Designing a nanobody against a bacterial acylphosphatase

The target, a bacterial acylphosphatase: MIAKKIRVFGRVQGIFFRHSSKIKANELGIRGYAQNREDGSVEIFVQGEDEAIENFVAWARKGPDSAEVKDIKIETIESEKKFNDFYIL

The starting nanobody (VHH): QVQLVESGGGLVQAGGSLRLSCAASGSTSSISDVGWYRQAPGKERELVAAINVRRGTIYYADSVKGRFTISRDNAKNTVYLQMNSLKPEDTAVYYCAAGLEYDSRIYWGQGTQVTVSS

This is the structural model for those sequences.
């Protein structure tokens, strides 16, 4: 089990990105959260199996069809906090 | 919780116009995402237009750009979809949808049928 913190930039807020992230996370068996940030980005924290997390990141580079992802920043996190669901914050 | 009620659907000839309305009630101050989806027979539901409540930025699907306009009346908690130059391909059930801060659900209206005859 690994965890990553992802920050997506572009036209990503207000177009159901966080909700699409939850759907994708559930398909892949991933826990964590998605949160709108004040700078217009979406922050996504994901924890799960290595392959599932890599698949989620690949999806997040494009996001839902409504998104225009301009940039993505990814940080691998060693985290003791375990989420029991994927939350929208 | 929010409740969404659509209106304005109907039958119109190709080239015509319709204006859809979506009235929101309940915890409307928490809405962060709002837009219109549509679902044609045999097709998956697709996001047609959305407006960021806080920033005002707007998304349109490529198939409707230049023909449809989304707008919001903040005082009335109402979102509109002005649909011009309608084509038979626009025939679908149109759904208002909302996402809230700190709520994982997409809230849906009941849908309103739009039928465009050639």
């Amino acid at each position: 089990m690994i965890a990553k913190k992802i920050r997506v930039f572009g036209r990503v807020q207000g177009i159901f990105f966080r909700h699409s992230s939850k759907i994708k996370a559930n398909e892949l068996g991933i826990r964590g959260y998605a949160q709108n940030r004040e700078d217009g980005s979406v922050e996504i924290f994901v924890q799960g199996e290595d392959e599932a997390i890599e698949n989620f990141v690949a999806w997040a580079r494009k996001g839902p069809d409504s998104a225009e992802v301009k940039d993505i920043k990814i940080e691998t996190i060693e985290s003791e906090k375990k989420f029991n669901d994927f939350y929208i914050l | 919780q929010v409740q969404l009620v659509e209106s304005g659907g109907g039958l119109v000839q190709a080239g015509g116009s319709l204006r859809l309305s979506c009235a929101a009630s309940g915890s409307t101050s928490s809405i962060s995402d709002v837009g219109w989806y549509r679902q044609a027979p045999g097709k998956e539901r697709e996001l047609v237009a959305a407006i960021n409540v806080r920033r005002g930025t707007i998304y349109y699907a490529d198939s409707v750009k230049g023909r449809f306009t989304i707008s919001r009346d903040n005082a009335k908690n109402t979102v509109y979809l002005q649909m011009n130059s309608l084509k038979p391909e626009d025939t679908a059930v149109y759904y208002c949808a909302a996402g809230l801060e700190y709520d994982s659900r997409i809230y849906w209206g009941q849908g309103t049928q739009v039928t465009v005859s050639s």

Residues are numbered sequentially along each chain, not by an antibody scheme. All structures and all shifts in binding described here are computed, and none has been checked by measurement.

The site centers on the target's Q13–G14–I15–F16 loop and the following helix, which carries R18, H19 and K22. Around these lie R11, N36, E38, S66 and the C-terminal I88 and L89. In the starting binder, D33 of CDR1 hydrogen-bonds to the loop backbone and forms a salt bridge with target R18. Binder Y37, L47, A97 and I106 gather around target F16. CDR2 covers the R11 and Q13 side, while CDR3 reaches the helix and C-terminus. Each design is compared with the template, meaning the best design so far.

Design 1. With V34L/N52D, the binder is expected to bind more tightly. In CDR1, L34 only grazes target G14 and F16, as valine did. In CDR2, D52 still rests against target Q13 and G14 but lacks the hydrogen bond that N52 made to the Q13 backbone. Binder E101 also loses its salt bridge to target R18. These contacts do not explain the gain. Both changes enter the template.

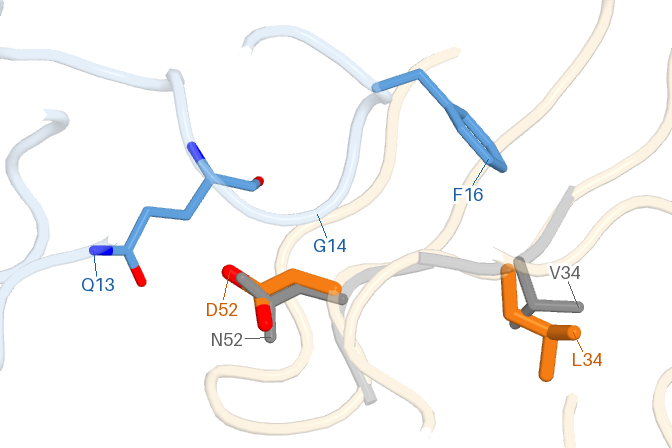
N52D and V34L beside target Q13, G14 and F16, with old side chains in gray, new ones in orange and target residues in blue. Throughout, dashed lines are the polar contacts of just the one model drawn; the description keeps to bonds found in a majority of the models.

Design 2. For the E101W/D103M variant, predicted affinity falls sharply relative to the template. The backbone of E101 in CDR3 had a hydrogen bond to target R18, whereas W101 merely brushes R18 and I88. M103, like the aspartate before it, makes little contact. Binder D33 loses its bonds to the backbone of target G14 and I15, and binder K65 comes near the like-charged target R11. The larger hydrophobic side chains seem to unsettle the interface without finding a surface to bury against. The template is unchanged.

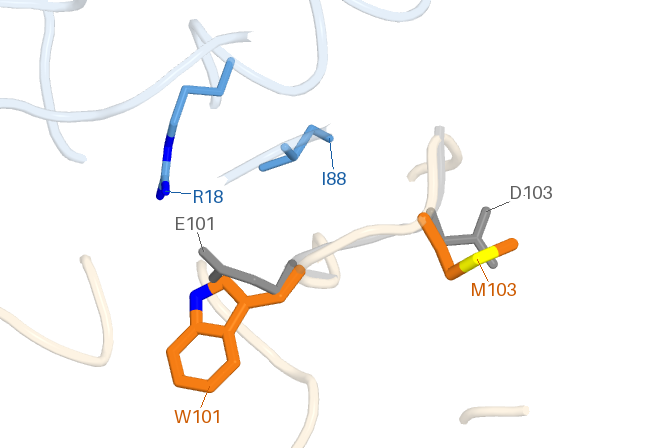
E101W and D103M with target R18 and I88, the old binder superimposed on the new pose.

Design 3. Within the binder, the D33E/I106V change decreases predicted affinity. E33 retains the backbone bonds to target G14, I15 and F16 and the salt bridge with R18, and V106 in CDR3 still lies against target F16 and H19. Elsewhere, binder D52 slips off target Q13 while binder L47 picks up I15. The longer glutamate may fit less comfortably, but the contacts give no clear cause. Neither change is kept.

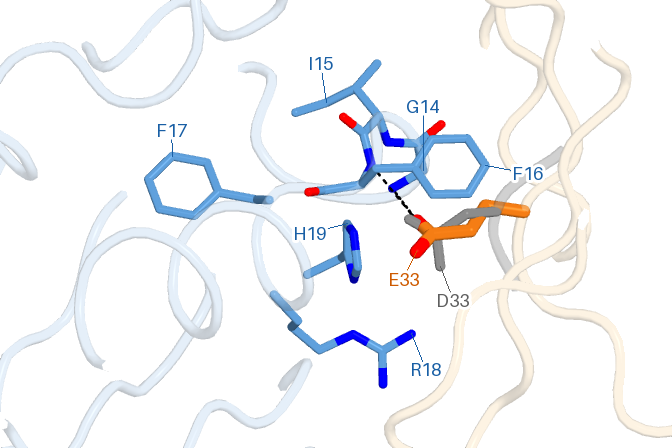
D33E beside the target segment from G14 to H19.

Design 4. Predicted binding, given S32D/R105N, rises. In CDR1, the hydrogen bond from S32 to target R18 becomes a salt bridge from D32. Position 105 in CDR3 only skims target H19 with either residue. Binder D52 loosens from target Q13, and the E101 backbone bond to target R18 goes. Adding an acid and removing an arginine plausibly suits this positively charged patch, although the two effects cannot be separated. Both changes are carried forward.

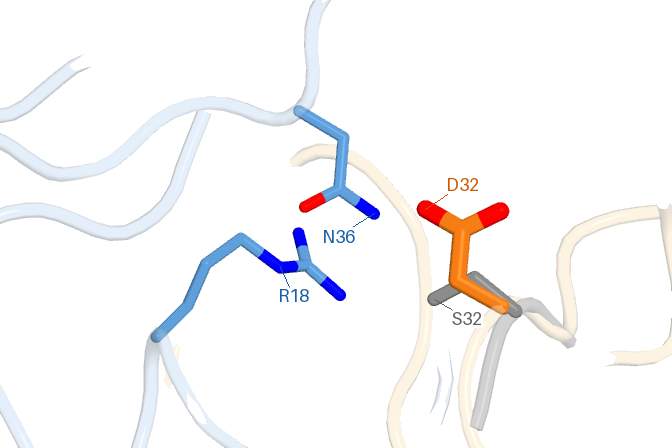
S32D with target R18 and N36.

Design 5. Y102N is likely an improvement. The asparagine sits against target L89 as the tyrosine did, and its CDR3 neighbor D103 gains a backbone-to-backbone hydrogen bond with target I88. The smaller side chain may let the two main chains approach each other, so a change can act through the residue next door. N102 joins the template.

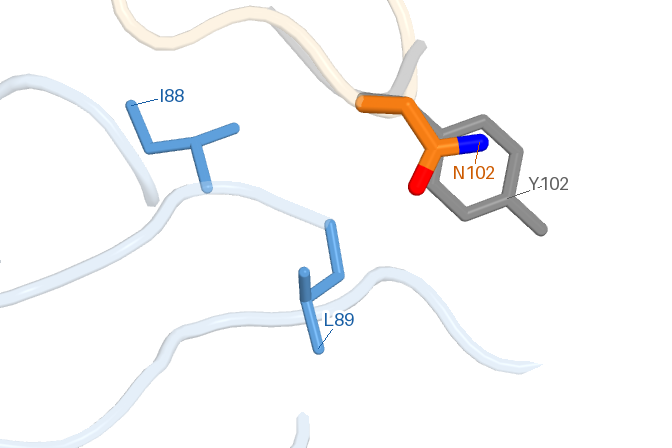
Y102N next to target I88 and L89.

Design 6. The D33L/E101D variant is predicted to lose much of its affinity. L33 still touches target G14 and F16, but a hydrocarbon side chain can neither accept hydrogen bonds from the loop backbone nor pair with R18. D101 loses even the faint contacts that glutamate had with target R18 and L89. The pose shifts, and binder A50, D52 and R55 lose contacts with target I15, G14 and E38, respectively. Removing the carboxylate at 33 is the likelier cause, though it is not tested alone. The template stays.

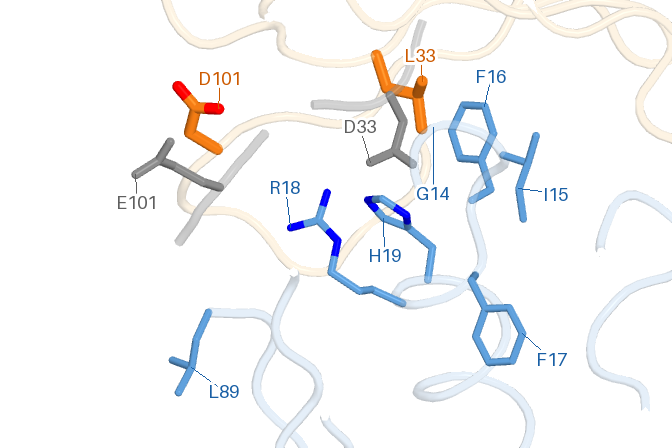
D33L and E101D with target G14 through H19 and L89.

Design 7. With L34Y/D52A, the binder is expected to bind far less tightly. No reliable pose emerges, so only the old contacts can guide us. Binder L34 lies at the margin of target G14 and F16, and D52 sits by Q13 and G14. Tyrosine may be too bulky at 34, or alanine too small at 52. Both changes are dropped.

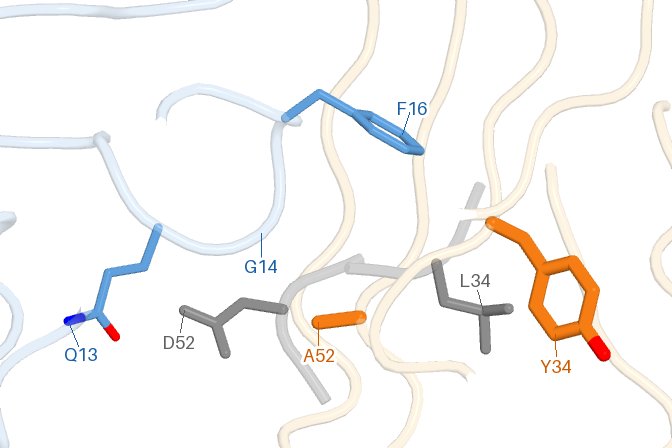
D52A and L34Y near target Q13, G14 and F16.

Design 8. For the L100T/E101A variant, computed affinity falls steeply. The backbone of L100 in CDR3 hydrogen-bonds to target R18 in the template, but T100 has only glancing contacts with R18, H19 and I88. A101, like glutamate, hardly engages the target. Binder N102 leaves target L89, and the D103 bond to target I88 disappears. Losses along this stretch suggest that CDR3 has changed shape. The template is retained.

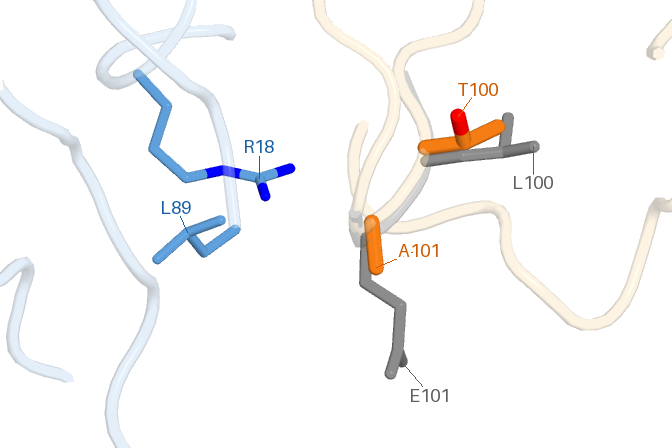
L100T and E101A with target R18 and L89.

Design 9. The T57I/Y59I change in CDR2 greatly decreases predicted affinity, and the complex cannot be modelled with confidence. In the template, T57 just reaches target R11, while Y59 lies across R11, I15 and S66. A tyrosine ring offers a broad face to such a mixed polar and nonpolar surface, which a branched isoleucine may fail to cover. Position 57 could also contribute. Neither change is kept.

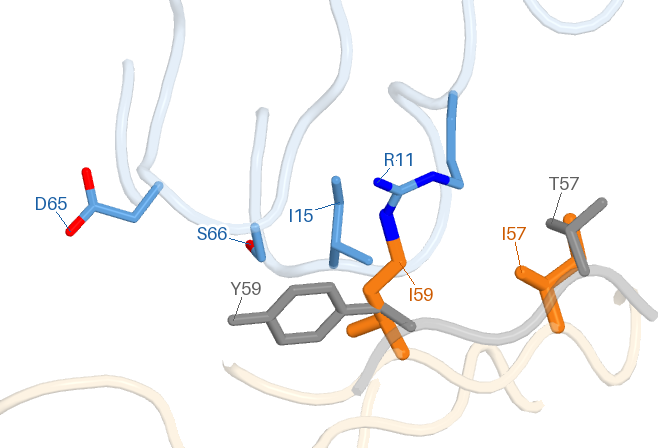
Y59I and T57I with target R11, I15, D65 and S66.

Design 10. Modelled binding, given A98N, drops markedly. This residue at the base of CDR3 has little contact with target F16 before or after. Binder L47 gains contact with target I15, but the backbone bonds from binder L100 to target R18 and from binder D103 to target I88 both vanish. The small alanine probably helps position the loop in a way that the larger, polar asparagine does not. A98 stays.

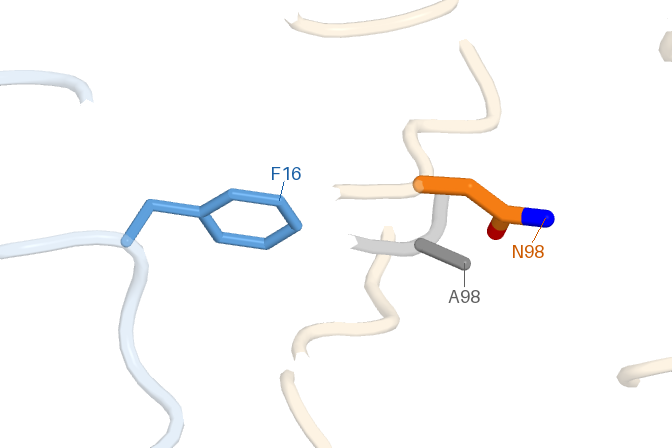
A98N beside target F16.

Design 11. G99R/N105R is likely a major setback. The variant has no dependable pose. In the template, G99 of CDR3 lies just off target F16, R18 and H19, and the N105 backbone hydrogen-bonds to H19. Arginine at 99 would put bulk and positive charge near target R18. Since the starting binder accommodates R105, position 99 is the stronger suspect. Both changes are discarded.

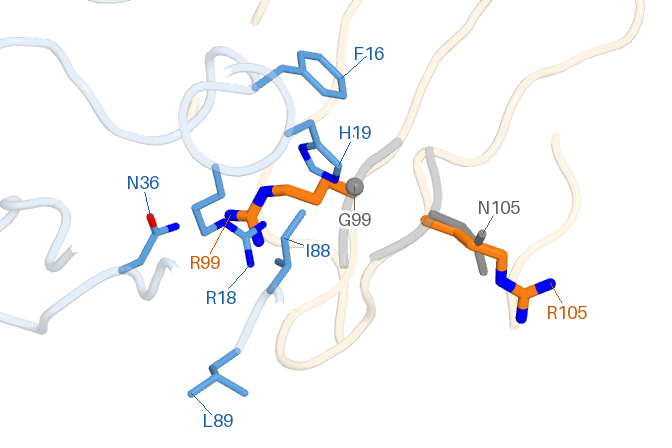
G99R and N105R, overlaid on the earlier design's pose, with target F16, R18, H19, N36, I88 and L89.

Design 12. The Y59Q/A97S variant is expected to lose a great deal of affinity, and its placement on the target is uncertain. Glutamine removes the ring that covered target R11, I15 and S66. Serine adds a hydroxyl where A97 of CDR3 had a nonpolar contact with target F16. Either could weaken the hydrophobic packing. The template stands.

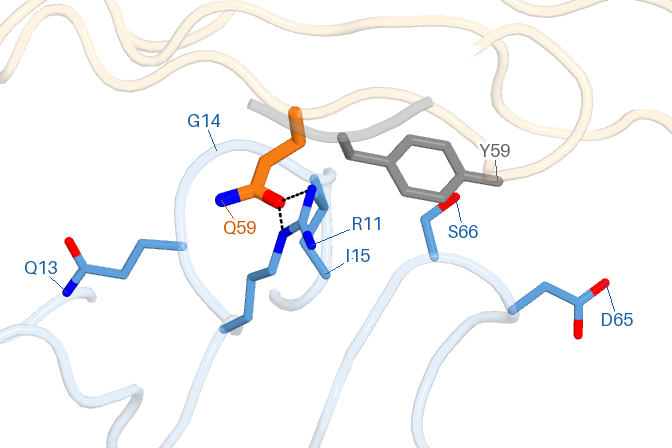
Y59Q with target R11, Q13, G14, I15, D65 and S66.

Design 13. With L100E, the binder is expected to bind much less tightly. An acid near target R18 might look attractive, yet E100 forms no salt bridge and only brushes R18 and I88. The backbone bond from position 100 to R18 is lost, along with the bond from binder D103 to target I88. Together with design 8, this suggests that leucine supports the loop shape that presents those backbone groups. L100 stays.

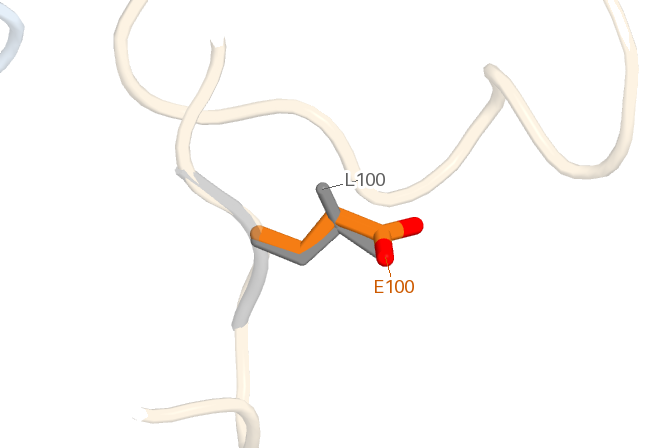
L100E, with no target residue near enough to be drawn.

Design 14. For the D52E/T57V/Y59H/A97V variant, predicted affinity falls far below the template's. No trustworthy pose is found. The changes lengthen the acid beside target Q13 and G14, remove a hydroxyl near R11, shrink the ring over R11, I15 and S66, and add bulk against F16. The loss cannot be assigned to any one of them, and none is kept.

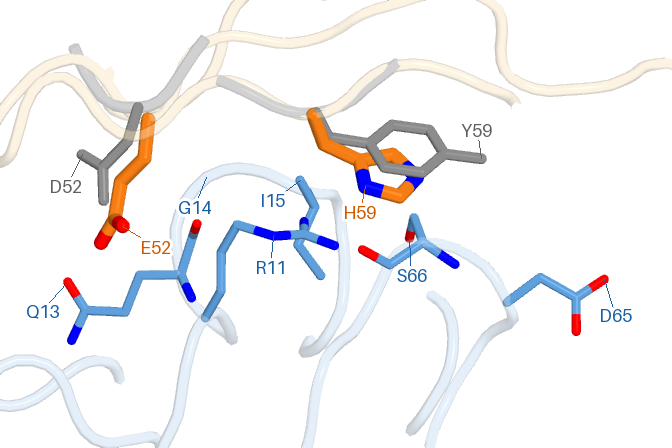
Y59H and D52E, overlaid on the earlier design's pose, with target R11, Q13, G14, I15, D65 and S66.

Design 15. Within the binder, the D32Q/R54I/T57D/I106V change increases predicted affinity. Q32 gives up the salt bridge with target R18 but hydrogen-bonds to both R18 and N36 and lies against them, as suits a longer amide that can both donate and accept. In CDR2, position 54 has no stable target contact with either residue, while D57 settles against target R11, an acid beside a base though without a salt bridge. V106 keeps target H19 but leaves F16, and binder D52 leaves target G14. Positions 32 and 57 offer plausible explanations, but neither is isolated. I106V also appeared in design 3, so its own effect remains unclear. All four changes enter the template.

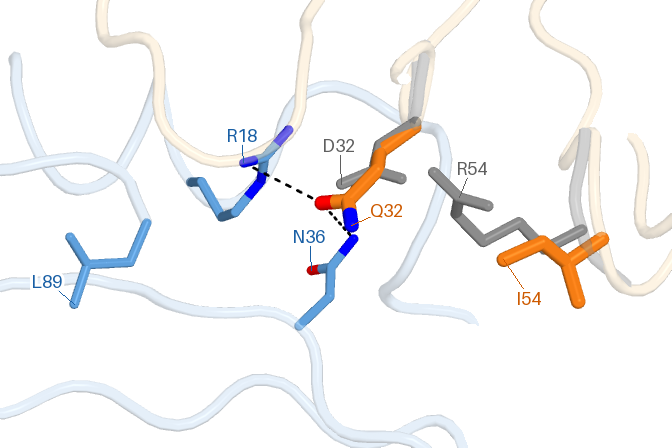
D32Q and R54I with target R18, N36 and L89.

Design 16. Predicted binding, given Y59P, drops sharply. Proline still meets target R11, I15 and S66, but binder R55 loses its hydrogen bond to the backbone of target E38. Proline has no aromatic face or backbone NH and may distort this part of CDR2. Touching the same residues does not guarantee an equally good fit. Y59 stays.

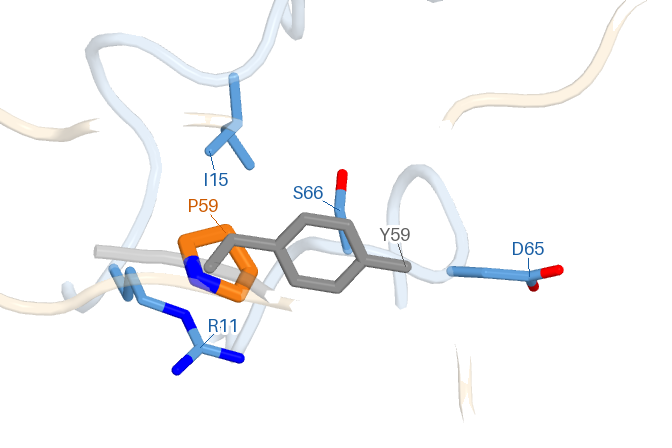
Y59P with target R11, I15, D65 and S66.

Design 17. G35N/G99Y is likely a severe setback. The binder can no longer be placed convincingly. G35 of CDR1 borders target F16, and G99 of CDR3 borders F16, R18 and H19. These glycines may leave room for the target or permit backbone angles that other residues disfavor. Neither change is kept.

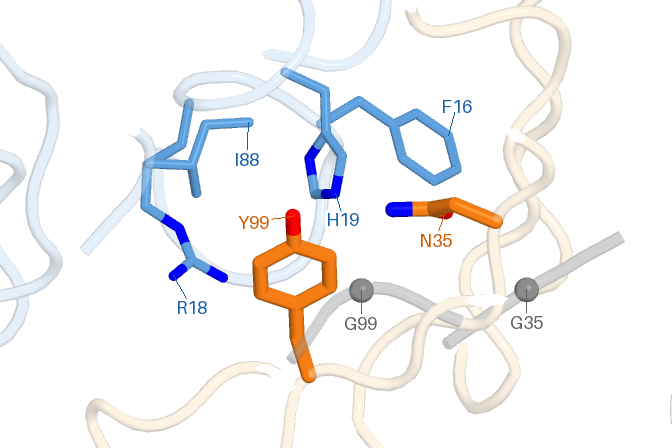
G99Y and G35N with target F16, R18, H19 and I88.

The best design overall is design 15, which is predicted to bind far better than the starting nanobody and has a confidently modelled interface. Relative to the start, it carries S32Q/V34L/N52D/R54I/T57D/Y102N/R105N/I106V.

Its sequence: QVQLVESGGGLVQAGGSLRLSCAASGSTSSIQDLGWYRQAPGKERELVAAIDVIRGDIYYADSVKGRFTISRDNAKNTVYLQMNSLKPEDTAVYYCAAGLENDSNVYWGQGTQVTVSS

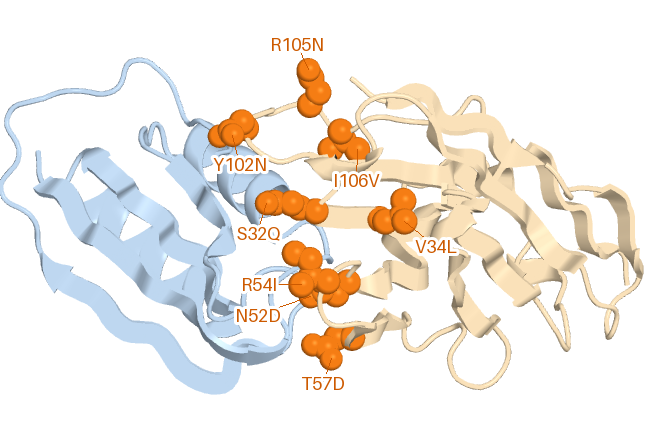
The final complex, with the target in pale blue, the binder in pale orange and the side chains that differ from the start as orange spheres.

What does this target want from a binder? The predictions favor a short acid at binder position 33, meeting the G14–F16 backbone and R18 of the target, with a polar partner at 32 such as glutamine, which also reaches target N36. They favor a nonpolar seat for target I15 and F16, built from binder Y37, L47, A50 and A97. In CDR2, they favor tyrosine at 59 across target R11, I15 and S66, accompanied by D57 near R11 and by R55 bonded to target Q13 and E38.

In CDR3, the favored designs bind largely through their backbone: L100 to target R18, D103 to I88 and N105 to H19, with S104 also bonding to the I88 backbone. Alanine at 98, leucine at 100 and asparagine at 102 appear to support this arrangement. The predictions argue against replacing Y59, putting polar residues at 98 or 100, or removing the acid at 33. Less certainly, since these changes came in pairs, they discourage filling in G35 or G99 and placing large hydrophobic side chains at 101 and 103.